# Side-chain swaps in a minibinder against a bacterial pyrophosphokinase

The target was bacterial 2-amino-4-hydroxy-6-hydroxymethyldihydropteridine pyrophosphokinase.

Target sequence: MENSVFIGLGSNQGEMIKNCNQAIEEILKLDGCSLIAKSSWYYTQPWGKEDQDWFVNGVIQIRTHLNPHELLLKLKEIESQLGRKYISRWGPRSIDADILFYGHLQFKSSDLEIPHPRIHQRKFVLIPMAEIAPHFIHPVFHKTIVELLNNVSDSKKVIRVIKGIYIR

Starting binder sequence: MREFTEEEERRARETAERLLEENPDEEVEIIIELYVEEFKDLPNYEQLFDIFFRVFNEWRRRR

Predicted structure:
């Protein structure tokens, strides 16, 4: 069976959209990984401390032969490669790449929980997920992404990054 | 899509700074709309937004 995986991407330092696109490029270089779908980028208000920088977030759907732990390790390597170097006044490249879903698998260990435990509470995940997979059924809550989005109580802003033209 | 020249980057950064300073109480979506309107002829939309969001984050930190 092919493994269909959703990965959440985020950056709040430097050239944030560029950082996220570079992470996608590195993920797709992984043997046995190919892109199925990619959401728009979104500018998102941070959770927790309100004085934190805002993020760029998005979601990709990939096909992969990597099992969940192998994929986690590769994502951590990519985060380290792209996120630990501080090389400009715009700050270090910082990238987060999280496994959101691995097919309909439910799995928990000390360093990995699938599905990601807070998806259902966060518009910055649910909105890009709804763009690319609105009818995907969360394996724990047995609700579609759209149903989860319609019921979430998150009030944080999520602003879609769209190409170019505002109609007046 | 080609990257912005240094002049285009400077113009975009300065415009974002101006709009934020002139409209300190305005919703960021409205400021983004004003900003994008001034640069609708520049094709690299992702770079345009990366510049705005960096300026916005810096502007918020100065508060």
């Amino acid at each position: 069976m092919e493994n269909s995986v959703f990965i959440g991407l985020g950056s709040n330092q430097g050239e944030m959209i560029k950082n996220c696109n570079q992470a996608i490029e590195e993920i797709l270089k992984l043997d046995g990984c190919s892109l199925i779908a990619k959401s728009s980028w979104y500018y998102t208000q941070p959770w927790g401390k309100e004085d934190q920088d805002w993020f760029v977030n998005g979601v990709i759907q990939i096909r992969t032969h990597l099992n969940p732990h192998e994929l986690l390790l590769k994502l951590k390597e990519i985060e380290s490669q792209l996120g630990r170097k501080y090389i400009s006044r715009w700050g270090p490249r910082s990238i987060d790449a999280d496994i959101l879903f691995y097919g309909h698998l439910q799995f928990k260990s000390s360093d990995l929980e699938i599905p990601h435990p807070r998806i259902h509470q966060r518009k910055f995940v649910l909105i890009p997920m709804a763009e690319i997979a609105p009818h995907f059924i969360h394996p724990v809550f047995h609700k579609t992404i759209v149903e989860l989005l319609n019921n979430v109580s998150d009030s944080k802003k999520v602003i879609r990054v769209i190409k170019g033209i505002y109609i007046r | 899509m080609r990257e912005f020249t240094e002049e285009e980057e400077r113009r975009a950064r300065e415009t974002a700074e101006r709009l934020l300073e002139e409209n300190p109480d305005e919703e960021v979506e409205i400021i983004i709309e004003l900003y994008v309107e001034e640069f609708k002829d520049l094709p690299n939309y992702e770079q345009l937004f990366d510049i705005f969001f960096r300026v916005f984050n810096e502007w918020r930190r100065r508060r």

All structures and binding outcomes below were computed predictions, and none was measured.

## 1. F53Y

F53, on the binder's third helix, lay against target M16, Y43, V56 and V161, and its backbone hydrogen-bonded to Y43. The predicted affinity of the F53Y variant came out far behind that of the template, the best design so far. Tyrosine kept these contacts except for V56. Its hydroxyl was probably unwelcome in such a nonpolar site.

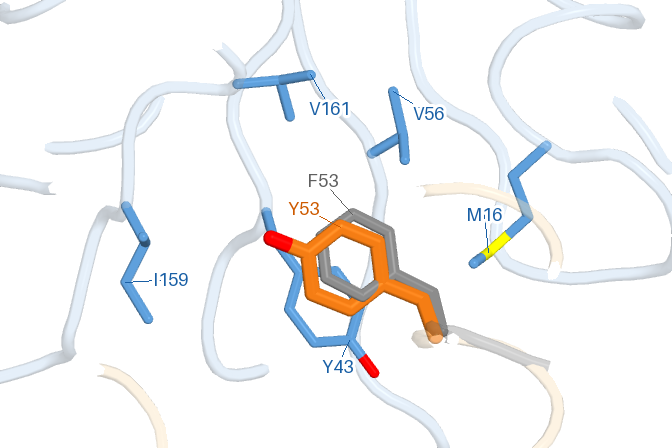
F53Y is shown with the old side chain in gray, the new one in orange, and target M16, Y43, V56, I159 and V161 in blue. Dashes in these pictures mark polar contacts in a single prediction; the text counts only contacts that most of the models share.

## 2. E3V and E27W

Both swaps replaced acidic loop residues: E3 grazed target K18, and E27 formed a salt bridge with target K157. In this variant, the modelled bond with the target was much weaker than in the template. No reliable binding arrangement emerged. Losing the charge opposite K157 may have contributed, but the swaps could not be separated.

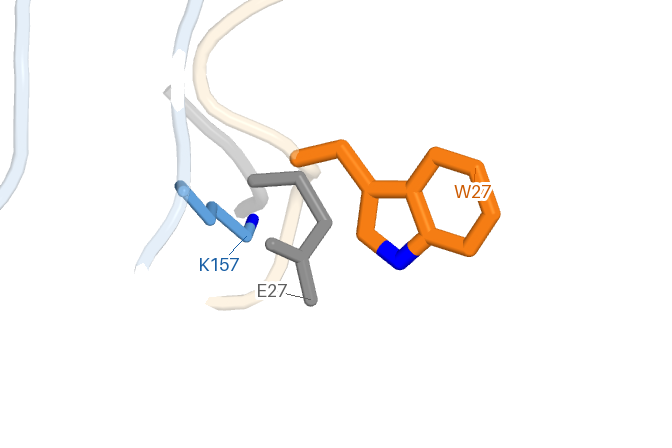
E27W is shown beside target K157.

## 3. E37W, F53V and N57K

E37, on the second helix, only brushed target R168, while F53 filled the nonpolar site. N57, on the third helix, touched target D53 and hydrogen-bonded to Y43 and the W54 backbone. With these swaps in place, the binder was predicted to underperform the template badly. Its placement was uncertain, although altering both neighboring anchors, F53 and N57, was a plausible cause.

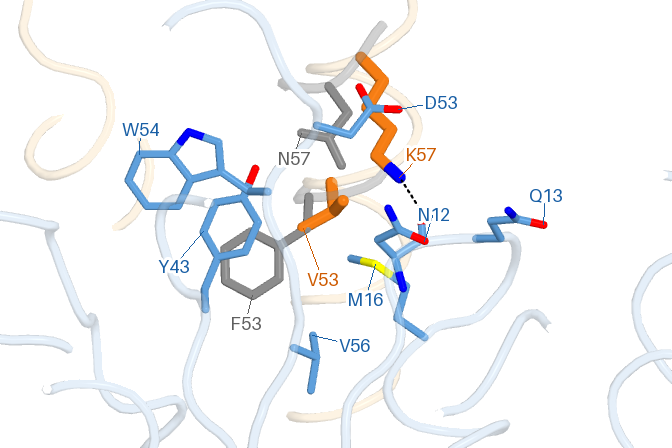
F53V and N57K are shown with target M16, Y43, D53, W54 and V56.

## 4. Y45M

Y45, early in the third helix, rested along target V161 through G164. The computed affinity of the Y45M variant came out about even with the template, which was retained. Methionine touched only K163. Binder F49 gained contact with target I162, while binder E29 and I32 lost packing against K157 and I159, respectively. The aromatic ring appeared dispensable here.

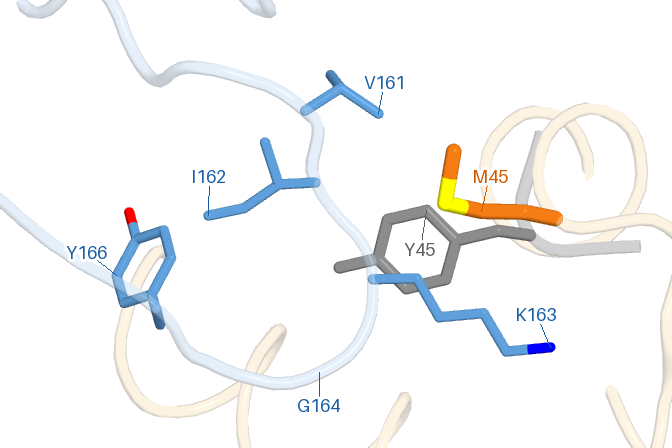
Y45M is shown with target V161, I162, K163, G164 and Y166.

## 5. E27M and E29V

E27 and E29, the latter on the second helix, both formed salt bridges with target K157, and E29 also lay against K157 and I159. This variant's predicted bond with the target was weaker than the template's. M27 found no lasting partner, V29 met target Y166 instead, and binder V28, I32 and F53 each lost some packing. Removing the acids probably loosened this edge of the interface.

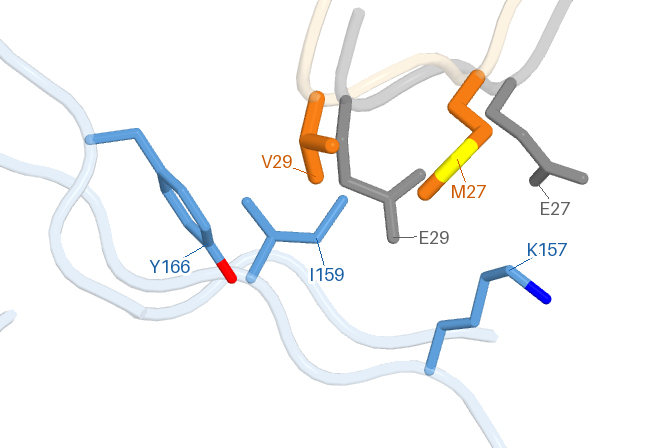
E27M and E29V are shown with target K157, I159 and Y166.

## 6. Y45D, E46G and F56M

Along the third helix, Y45 covered target V161 through G164, E46 touched I17 and hydrogen-bonded to N21, and F56 leaned on Y43 and W54. With all three swapped, the binder fell far short of the template in predicted binding. The model could not place it with confidence. Lost nonpolar surface and a helix-weakening glycine were both possible causes.

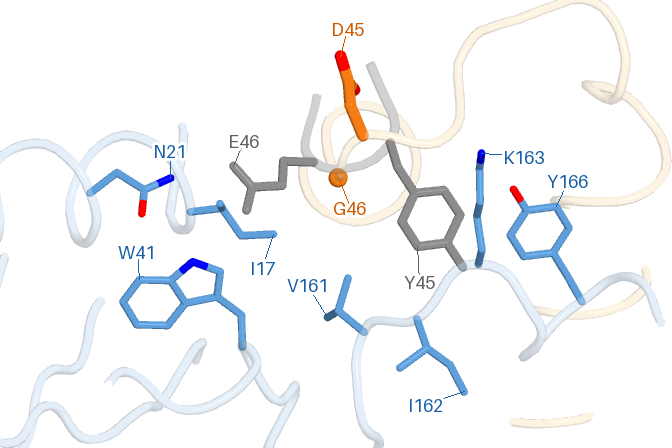
Y45D and E46G are shown with target I17, N21, W41, V161 and I162.

## 7. E46R

E46 sat against a target helix, contacting I17 and hydrogen-bonding to N21. The predicted affinity of the E46R variant came out behind the template's. Arginine formed a salt bridge with target E15 and touched I17 and K18, but gave up the N21 bond. Binder D50 now lay near the like-charged E15, and binder E29 and Y45 lost packing. These costs apparently outweighed the new ion pair.

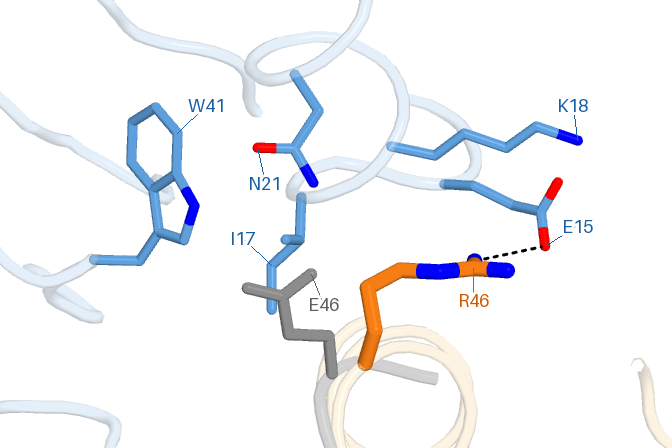
E46R is shown with target E15, I17, K18 and N21.

## 8. E27K, E37Q and F56Y

E27 paired with target K157, E37 was at the fringe of R168, and F56 contacted Y43 and W54. In this variant, the computed bond with the target was weaker than in the template. K27 hardly reached K157, Q37 had no stable contact, and Y56 kept only W54. Binder F53 also lost its backbone hydrogen bond to Y43. Either the charge reversal or the added hydroxyl could have been responsible.

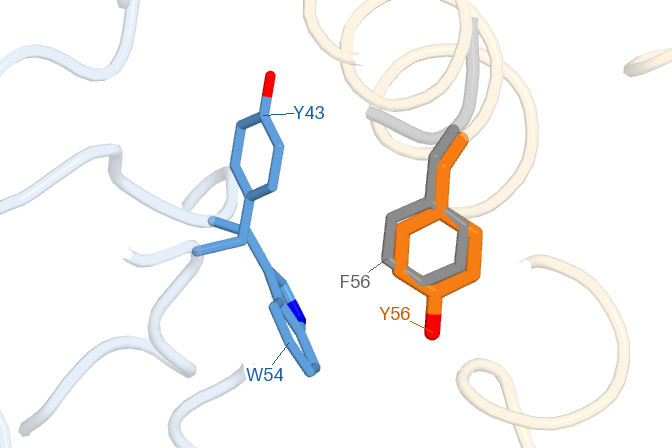
F56Y is shown with target Y43 and W54.

## 9. F53V

This swap, now made alone, replaced the ring that spanned target M16, Y43, V56 and V161. With F53V in place, the binder was predicted to underperform the template by a wide margin. Valine reached only M16 and Y43. Binder F56 and N57 lost their hold on Y43, while binder F49 gained one, suggesting that the helix had shifted. A short, branched side chain probably left the site underfilled.

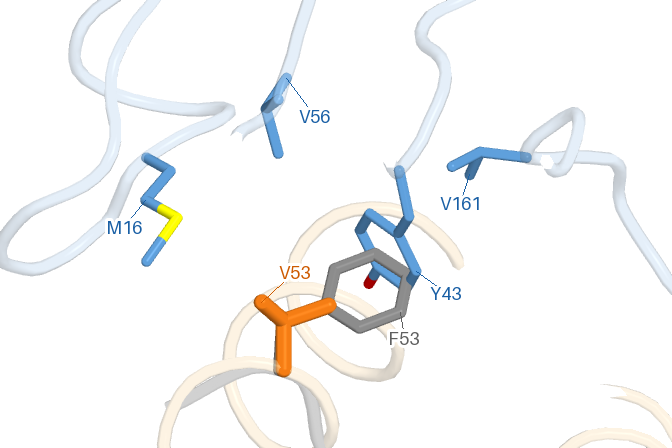
F53V is shown with target M16, Y43, V56 and V161.

## 10. D50Y

D50, on the third helix, nestled against target E15, M16 and I17 and hydrogen-bonded to the backbone of M16, I17 and K18. The modelled affinity of the D50Y variant came out far behind the template's. No dependable complex was obtained. Aspartate likely capped the exposed backbone NH groups at the start of the target helix, a role that a bulky, neutral tyrosine could not fill.

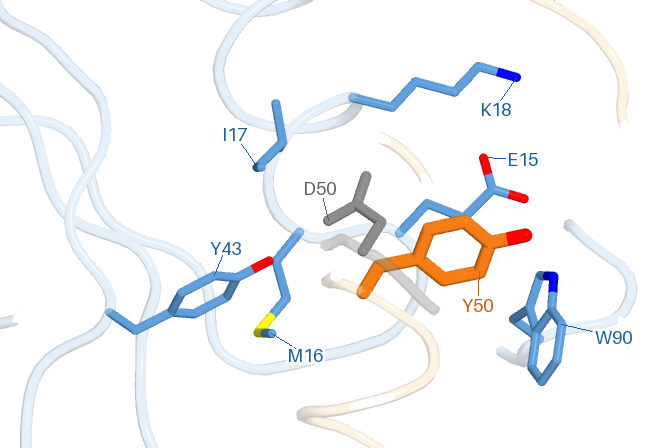
D50Y is shown with target E15, M16, I17 and K18.

## 11. V36Q

V36, on the second helix, contacted target Y166. In the V36Q variant, the predicted bond with the target was stronger than in the template. Glutamine traded that contact for a hydrogen bond to the backbone of target G164. Its longer, polar side chain seemed better suited to this exposed stretch of main chain. The variant became the template.

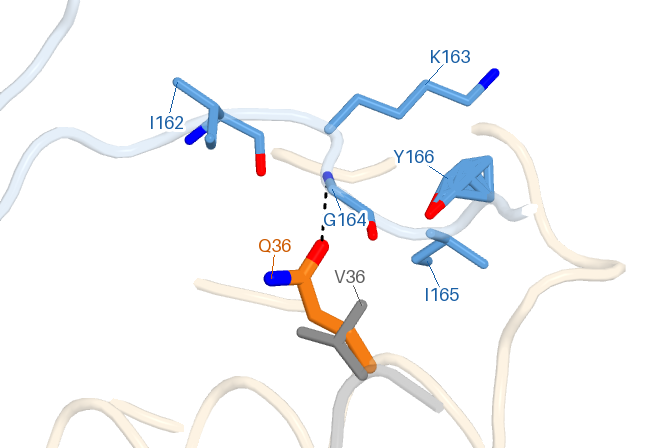
V36Q is shown with target I162, K163, G164, I165 and Y166.

## 12. K40F and N57F

K40, in a binder loop, had no persistent target contact, whereas N57 touched target D53 and hydrogen-bonded to Y43 and the W54 backbone. With both swaps in place, the binder greatly underperformed the template in the prediction. Its position on the target was unresolved. A phenyl ring cannot reproduce asparagine's hydrogen bonds, making N57F the likelier cause, although it was not tested alone.

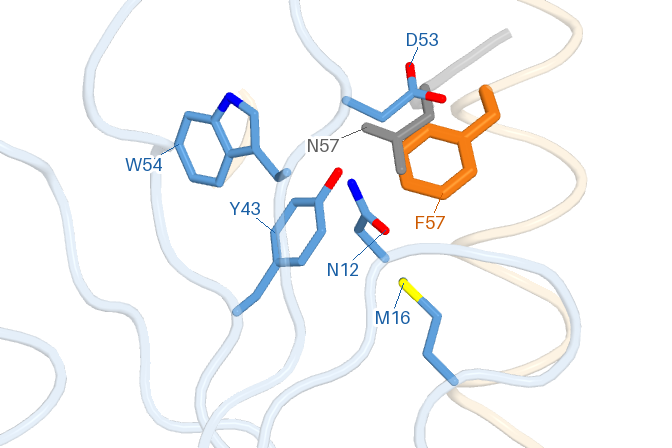
N57F is shown with target N12, M16, Y43, D53 and W54.

## 13. N57Q and R61K

N57 bridged target Y43 and the W54 backbone, and R61, near the binder's C-terminus, formed a salt bridge with target D53. The predicted affinity of this variant came out roughly level with the template, which stayed in place. Q57 kept the W54 bond and K61 the salt bridge, probably because each preserved the original chemistry. Hydrogen bonds from binder positions 57 and 53 to Y43, and from Q36 to G164, disappeared without evident cost.

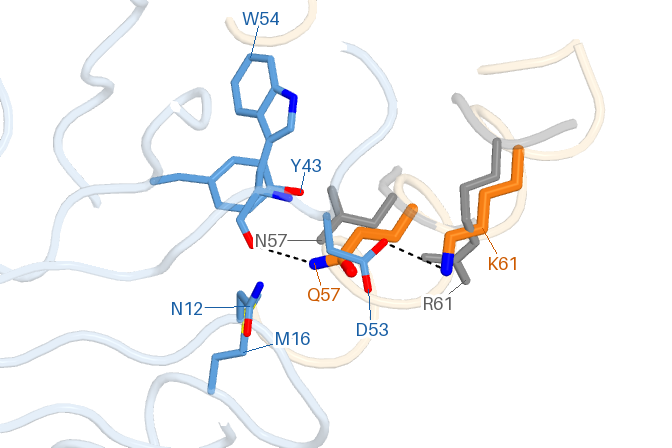
N57Q and R61K are shown with target Y43, D53 and W54.

## 14. D50K and F53Y

D50 bonded to the backbone of target M16 through K18, and F53 sat among M16, I17, Y43, V56 and V161. In this variant, the modelled bond with the target was far weaker than in the template. No trustworthy arrangement was found. F53Y had already been costly alone, and lysine, unable to accept hydrogen bonds from backbone NH groups, probably added to the problem.

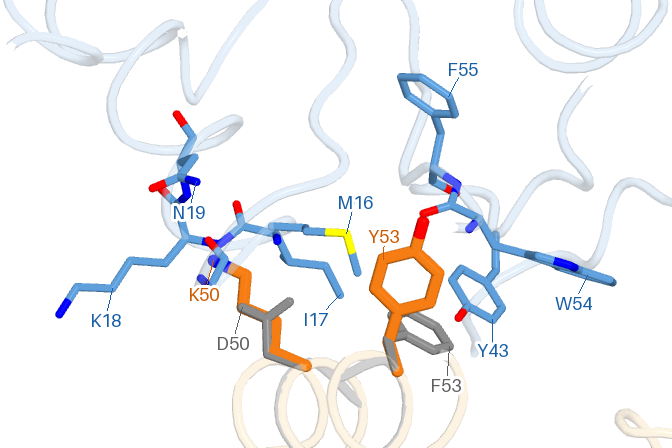
D50K and F53Y are shown with target E15, M16, I17, K18 and Y43, with the variant laid onto the template's pose.

## 15. V28Y

V28, at the start of the second helix, rested on target W54. With V28Y in place, the binder was predicted to trail the template by a large margin. Tyrosine still touched W54, but more distant links vanished: binder E3 to target K18, Q36 to G164, and Y45 to V161. The large ring may have pushed the binder out of position.

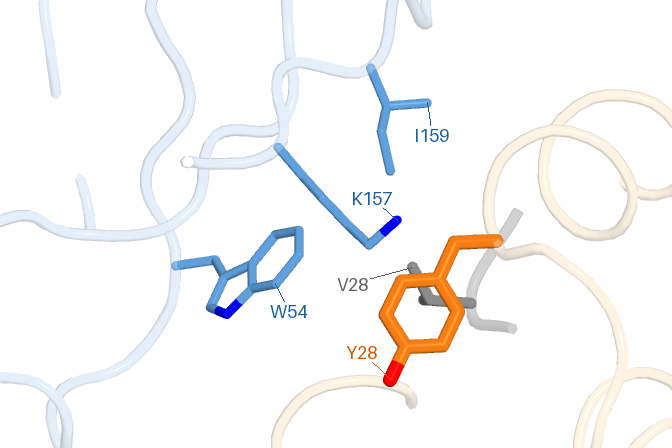
V28Y is shown with target W54, K157 and I159.

## 16. F49L and R54M

On the third helix, F49 contacted target V161, while R54 by now only skimmed target G14. The computed affinity of this variant came out ahead of the template's. L49 reached both I17 and V161, and M54 settled against G14 and W90. Binder Y45 lost V161, and binder F53 lost its backbone bond to Y43. Flexible nonpolar side chains plausibly fitted these surfaces better, though neither swap was isolated. Both were carried forward.

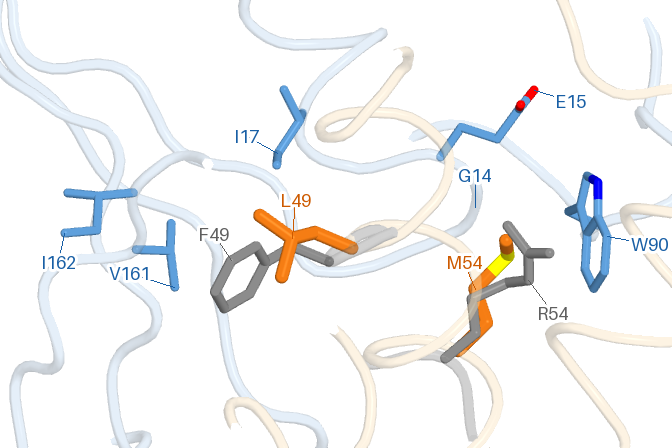
F49L and R54M are shown with target G14, I17, W90 and V161.

## 17. V28P, Y45L and F53M

V28 touched target W54, Y45 now touched only K163, and F53 contacted M16, I17, Y43, V56 and V161. In this variant, the predicted bond with the target was stronger than in the template, and all three swaps were kept.

P28 met target W54 and K157, and L45 met I162. M53 retained the ring's partners except V161 and restored the backbone bond to Y43. Binder E46 and L49 also gained I162, although L49 lost I17, E33 lost I165, and Q36 lost a backbone bond it had formed with I162. Methionine plausibly offered the reach that valine lacked without tyrosine's hydroxyl, and proline often suits a helix's first turn. The gain could not be assigned to one swap.

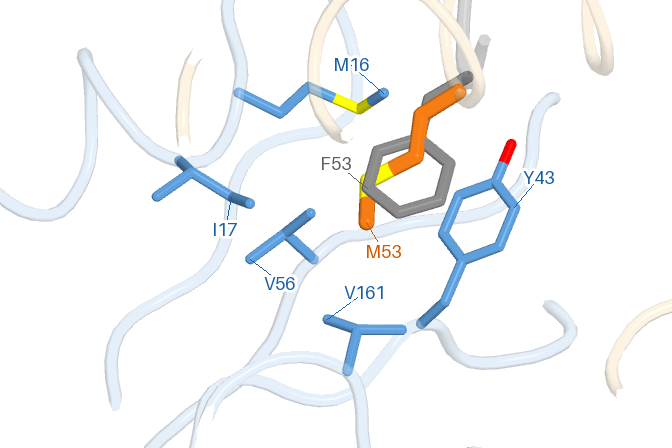
F53M is shown with target M16, I17, Y43, V56 and V161.

## 18. E9R, P24K and E38H

E9, on the first helix, formed a salt bridge with target R89. P24, in a loop, and E38, on the second helix, had no regular partners. With these swaps in place, the binder approximately matched the template in predicted binding, and the template was retained. None of the new residues engaged the target steadily, and binder P28 and M53 lost contact with W54 and V56, respectively. The R89 salt bridge appeared to contribute little.

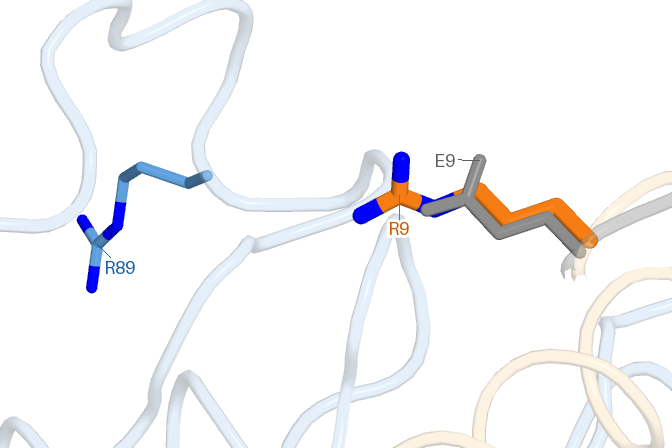
E9R is shown beside target R89.

## Best design and target preferences

The best design was variant 17, carrying V28P, V36Q, Y45L, F49L, F53M and R54M. Its interface was modelled with confidence, and its predicted binding was far better than that of the starting binder.

Final binder sequence: MREFTEEEERRARETAERLLEENPDEEPEIIIELYQEEFKDLPNLEQLLDIFMMVFNEWRRRR

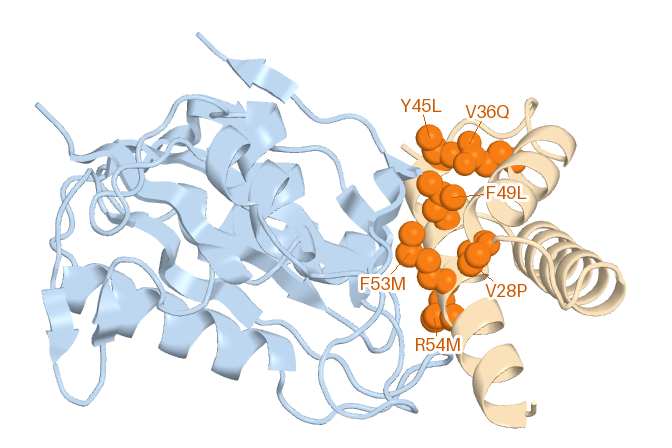
The final complex is shown with the target in pale blue, the binder in pale orange, and side chains that differ from the start as orange spheres.

The predictions favored an interface carried mainly by the binder's third helix. Its core was an aspartate at position 50, facing the backbone of target M16 through K18, and a sizeable nonpolar residue at 53, either phenylalanine or methionine, against target M16 and Y43. The best design flanked these with leucines at 45 and 49 on the target's V161 and I162 patch, methionine at 54 on W90, and phenylalanine at 56 on W54. Its polar contacts included glutamate at 46 with target N21, an amide at 57 with the W54 backbone, arginine at 60 with the E50 and Q52 backbone, and a basic residue at 61 with D53.

Around the second helix, the predictions favored a compact residue at 28 and, on evidence from combined swaps only, acids at 27 and 29 opposite target K157. Glutamine was preferred to valine at 36, although its hydrogen bond did not persist.

The clearest things to avoid were tyrosine at 28, 50 or 53, valine at 53, and arginine at 46. Lysine at 50 and lysine or phenylalanine at 57 also looked unfavorable, but appeared only alongside other swaps.